Q: The target is a DUF6883 domain-containing protein from Alphaproteobacteria, possibly a single domain of it: MPVLPNIDEAVVETAKISDYLLSESHPQGSTKAQYFMRFGFDASRPEEFQAAIMLHAKHNEVTASERNRFGVKHVIEGPLETPDGRNPVVRSIWFIAENEAAPRLVTVVPIGSGRQ

The starting binder is a nanobody, numbered sequentially along its chain: EVQLVESGGGVVQPGGSLRLSCAASGFLSRLSALYWYRQAAGIERELIASILIPNYRQYVDSVKGRFTISRDNSENTMYLQMNSLRAEDTGLYYCAAAKRLLFLRRNEEGVDYWGQGTLVTVSS

A: All structures and binding effects here are computed predictions, not measurements.

Q: What happens with Y to I at position 56 and F to M at position 103 of the binder?

A: Y56, in the CDR2 loop, rests against target E47, Q50 and A51, while F103, in CDR3, nestles among target F41, E48, E81, T82 and P83. The design underperforms the start badly in silico. No reliable pose emerges, which suggests that at least one aromatic ring matters.

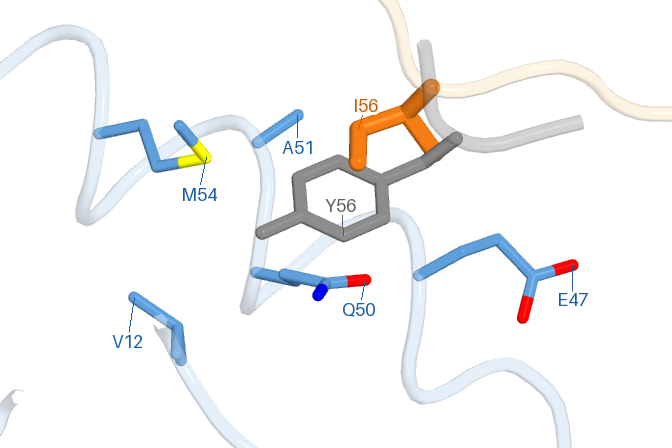
Y to I at position 56, with the old side chain gray, the new one orange, and target residues including E47, Q50 and A51 blue. Dashes in these pictures mark polar contacts in a single prediction; the discussion ignores those that don't recur across predictions.

Q: What about S to K at position 32?

A: S32, in CDR1, touches L55 on a target helix. This design comes out behind in the prediction. Its placement is uncertain, but a long, charged lysine may be a poor neighbor for leucine.

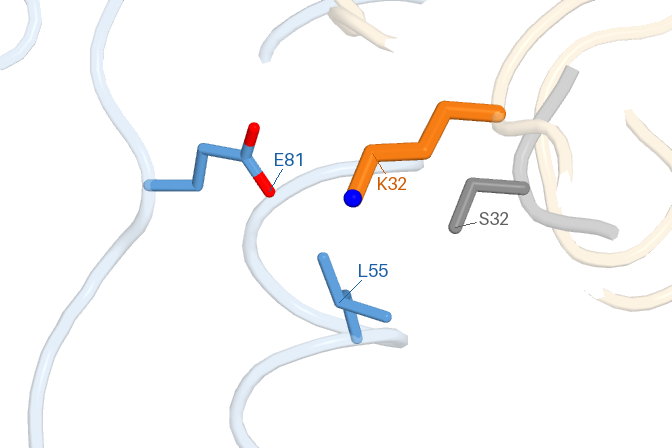
S to K at position 32, with target L55 and E81.

Q: And F to V at position 103 with R to M at position 105?

A: F103 bridges target helix and loop residues, and R105, also in CDR3, hydrogen-bonds to the backbone of target P83. The pair falls far behind the start in the prediction, without a dependable pose. Valine has less reach and methionine cannot donate that bond, so either could be responsible.

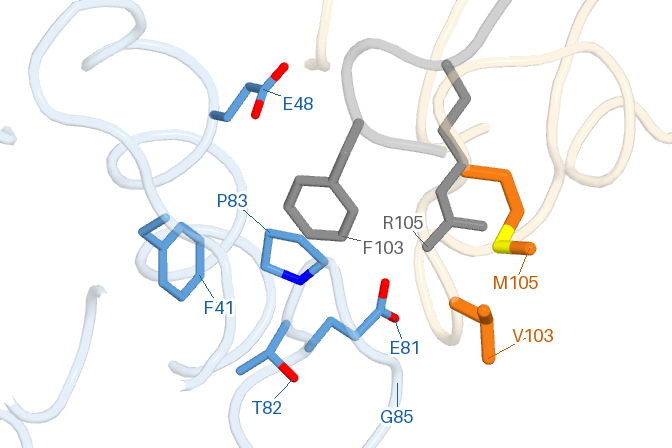
F to V at position 103 and R to M at position 105, overlaid on the earlier pose near target F41, E48 and P83.

Q: How do L to I at position 52 and P to A at position 54 fare?

A: In CDR2, L52 meets target E47, E48 and A51, and P54 meets target M54. The design comes out about level in the prediction, so the start remains the running best. I52 now touches target L55, A54 touches target D8, and binder S32 trades its L55 contact for a hydrogen bond to target H59. Gains and losses may cancel.

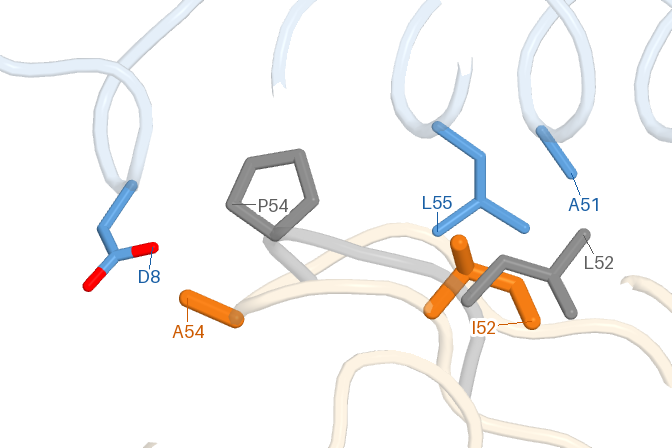
L to I at position 52 and P to A at position 54, with the old binder overlaid on the new pose near target D8, A51 and L55.

Q: What of Q to V at position 58 with N to S at position 107?

A: Q58, in CDR2, hydrogen-bonds to target E47 and E48, while N107, in CDR3, has no lasting contact. The design outperforms the start in silico and becomes the running best. V58 lies against target R45, and S107 stays free. Nonpolar packing may be worth more here than hydrogen bonds that compete with water, though neither substitution is tested alone.

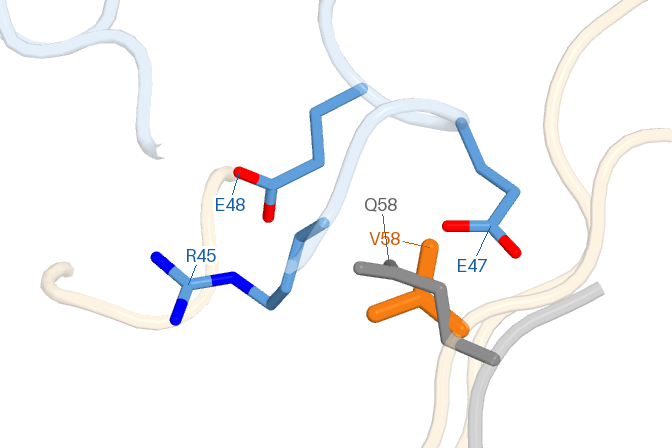
Q to V at position 58, with target R45, E47 and E48.

Q: What follows from A to S at position 98 and R to G at position 106?

A: Both are in CDR3, where A98 makes no consistent contact and R106 only grazes target P83 and G85. The design comes out ahead in the prediction, so both substitutions join the running best. Neither new residue settles against the target, although binder V58 gains contact with target E48. The contacts do not clearly explain the gain.

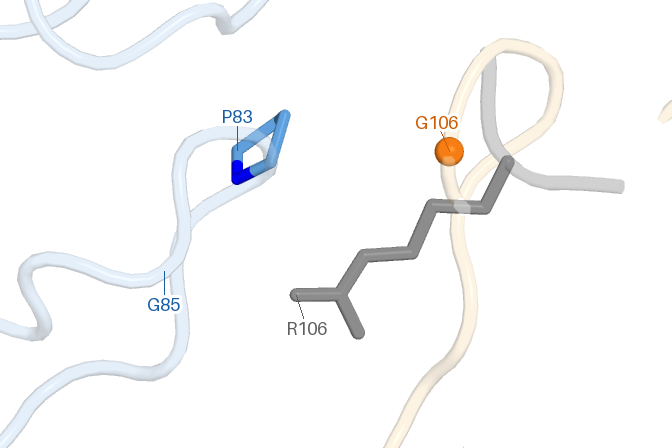
R to G at position 106, with target P83 and G85.

Q: And Y to W at position 56 with R to G at position 100?

A: Y56 lies along target E47, Q50 and A51, and R100, in CDR3, leans on target E81. In silico, this design greatly underperforms the running best and has no trustworthy pose. Tryptophan may be too bulky, or glycine may cost a useful contact and loosen the loop.

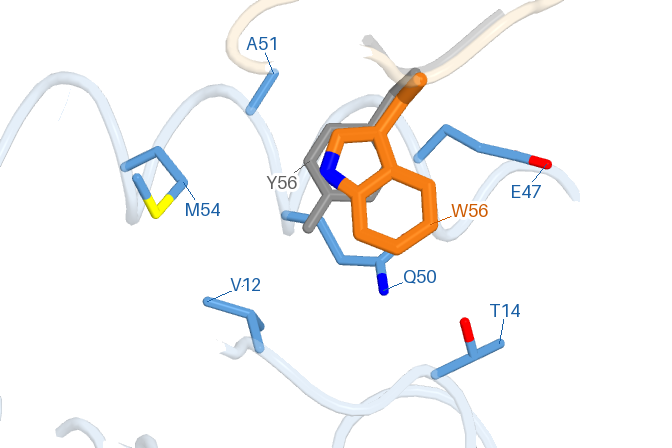
Y to W at position 56, with target E47, Q50, A51 and M54.

Q: What about Y to F at position 56 with F to M at position 103?

A: Y56 covers the target helix around Q50, and F103 spans target F41, E48 and E81 through P83. The prediction puts this design far behind. F56 keeps tyrosine's partners and adds target M54, whereas M103 retains only E48 and P83. Thinner packing at 103 is a plausible cause, but the missing hydroxyl at 56 may also count.

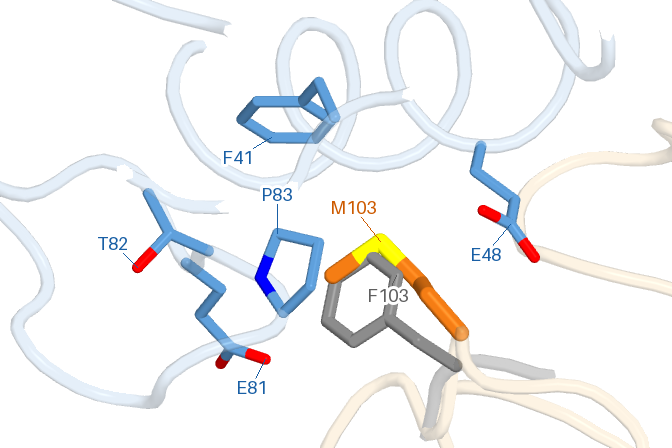
F to M at position 103, with target F41, E48 and E81 through P83.

Q: How about F to L at position 103 with G back to R at position 106?

A: F103 sits between target E48 and the P83 loop, and G106 has no regular partner. The design underperforms heavily in silico, with its pose unresolved. Since earlier designs dock with R106, losing the ring is the likelier cause, though the reversal may contribute.

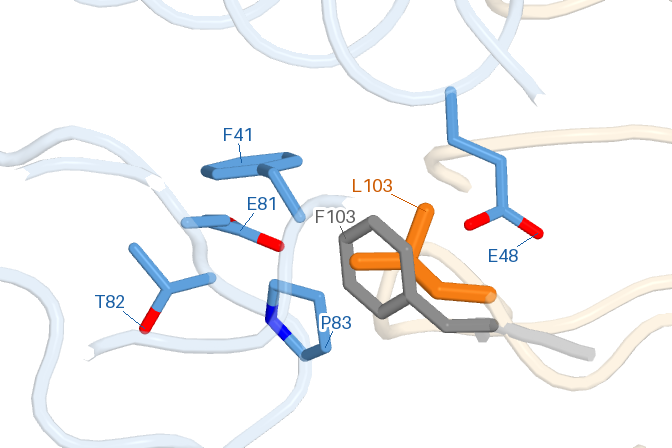
F to L at position 103, with target F41, E48 and P83.

Q: What does L to H at position 52 do alone?

A: L52 presses against target E48 and A51. Histidine leaves the design far behind in the prediction, with no convincing placement. Given that isoleucine is tolerated in an earlier pair, this spot seems to prefer an aliphatic side chain to a polar ring.

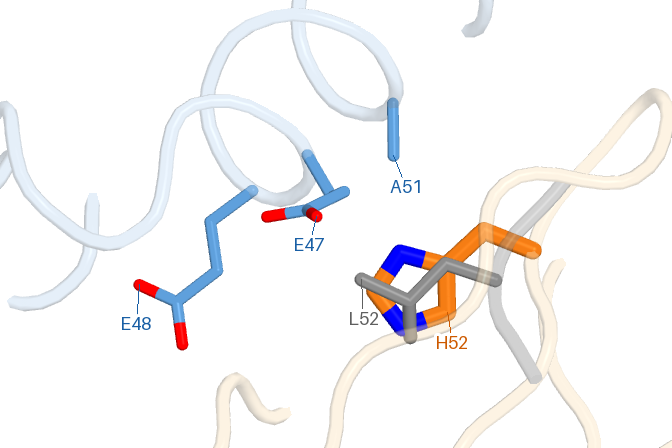
L to H at position 52, with target E47, E48 and A51.

Q: And S to K at position 32, now on the running best?

A: S32 still touches target L55. The design underperforms in silico. K32 reaches target L55 and H59, but binder I53 loses target K58, and binder R100 loses target E81. Accommodating lysine may displace the other loops.

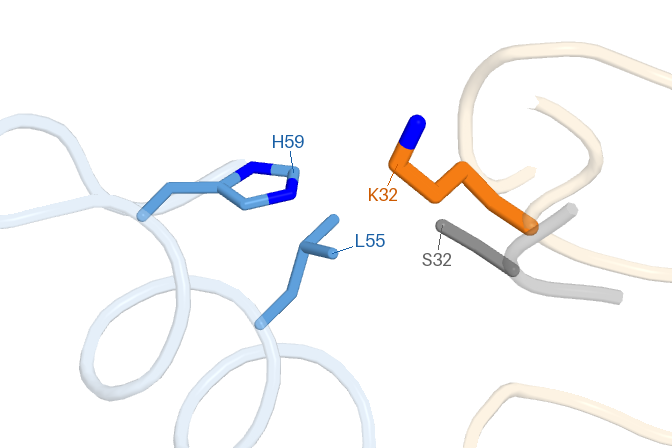
S to K at position 32, with target L55 and H59.

Q: What comes of Y to F at position 56 with F to L at position 103?

A: Y56 contacts target E47, Q50 and A51, and F103 reaches from target F41 to P83. This pair comes out far behind in the prediction. There is no reliable structure to interpret, but leucine's hydrophobicity may not replace a broad ring, and the lost hydroxyl remains a suspect.

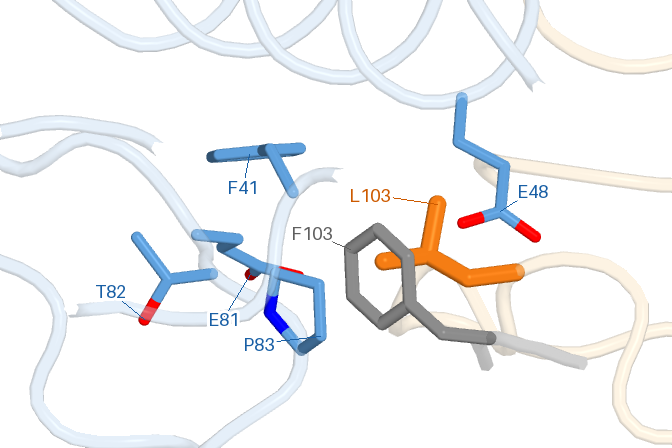
F to L at position 103, with target E48, E81, T82 and P83.

Q: What about I to L at position 53 with L to S at position 104?

A: I53, in CDR2, rests on target L55 and K58. L104, in CDR3, lies against target R45, and its backbone hydrogen-bonds to target E48. The design underperforms by a wide margin in silico. S104 keeps those contacts and adds hydrogen bonds to both residues, while L53 merely brushes target A51. The added bonds apparently cannot offset the lost nonpolar packing.

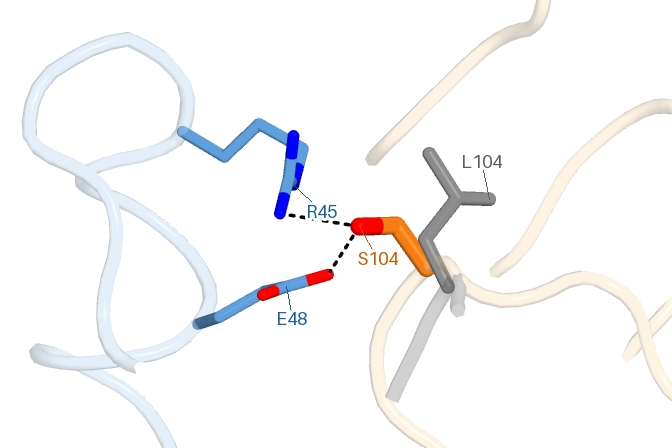
L to S at position 104, with target R45 and E48.

Q: And F to V at position 103 by itself?

A: F103 touches target F41, E48, E81, T82 and P83. With valine, the design drops far behind in the prediction. V103 only skims P83, binder L102 moves onto E48, T82 and P83, and binder S32 and I53 lose target L55. This isolates position 103 and suggests that its ring holds the wider interface in place.

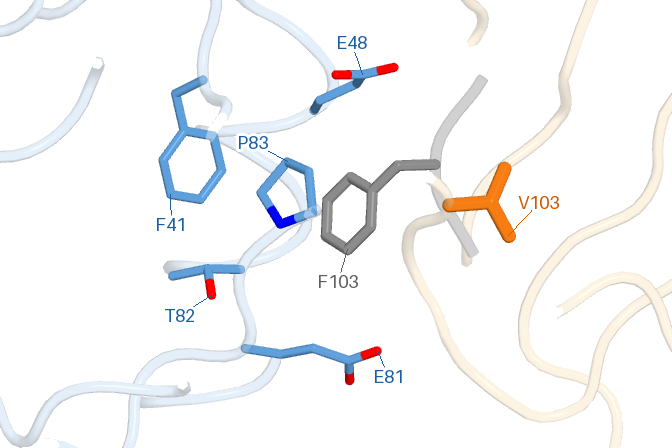
F to V at position 103, with target F41, E48 and E81 through P83.

Q: How do Y to F at position 56 and V to T at position 58 compare?

A: Y56 meets target E47, Q50 and A51, and V58 meets target E48. Together the substitutions sharply underperform the running best in silico. F56 adds target M54 and T58 shifts to E47, but binder I53 leaves target L55 and K58. Removing one hydroxyl or adding the other may reseat CDR2 unfavorably.

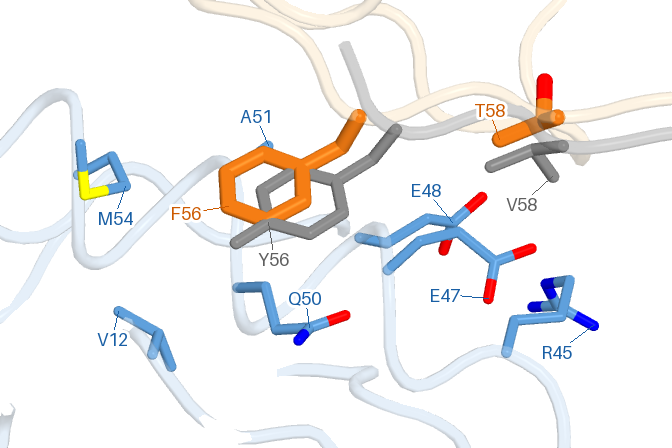
Y to F at position 56 and V to T at position 58, with target E47, E48, Q50 and M54.

Q: What of Y to H at position 56 with F to L at position 103?

A: Y56 lines the target helix near A51, and F103 adjoins target E48 and the P83 loop. The design lands far behind in the prediction and finds no dependable pose. That fits the other designs lacking F103, so histidine's own effect is unclear.

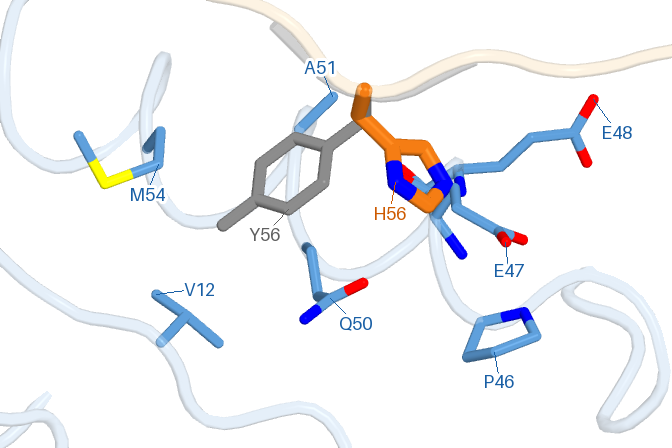
Y to H at position 56, overlaid on the earlier pose near target E47, Q50 and A51.

Q: And S to N at position 32?

A: S32 sits against target L55. This design outperforms the running best in silico and replaces it. N32 keeps that contact, while binder F103 loses target F41, so the contacts offer no clear explanation. A compact, neutral amide may fit where lysine is too long or too charged.

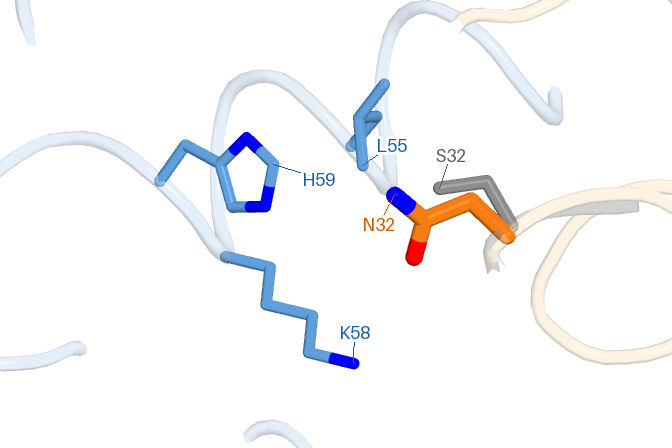
S to N at position 32, with target L55, K58 and H59.

Q: Which design is best overall?

A: That one, which comes out far ahead of the start in the prediction and has a confidently modelled interface. It carries S to N at position 32, Q to V at position 58, A to S at position 98, R to G at position 106 and N to S at position 107.

Its sequence is: EVQLVESGGGVVQPGGSLRLSCAASGFLSRLNALYWYRQAAGIERELIASILIPNYRVYVDSVKGRFTISRDNSENTMYLQMNSLRAEDTGLYYCAASKRLLFLRGSEEGVDYWGQGTLVTVSS

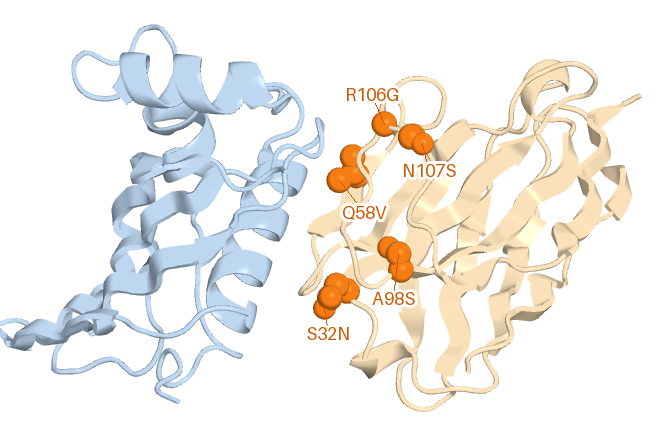
The whole final complex, with the target pale blue, the binder pale orange and side chains that differ from the start as orange spheres.

Q: What does this target want from a binder?

A: The predictions favor largely nonpolar packing along the target's helical face from E47 to K58 and its loop from E81 to P83. In CDR3, they favor phenylalanine at 103, as every design replacing it falls far behind. Binder L101 and L104 flank it, adding packing and backbone hydrogen bonds to target E81 and E48, respectively.

In CDR2, they favor aliphatic residues at 52, 53 and 58 and tyrosine at 56, although the evidence for 53, 56 and 58 comes only from paired substitutions. Asparagine is preferred at 32, beside target L55. Small residues at 98, 106 and 107 accompany gains without steady contacts of their own.

The predictions disfavor lysine at 32, histidine at 52 and smaller, nonaromatic residues at 103. Extra hydrogen bonds do not appear to improve predicted binding when they come at the cost of packing.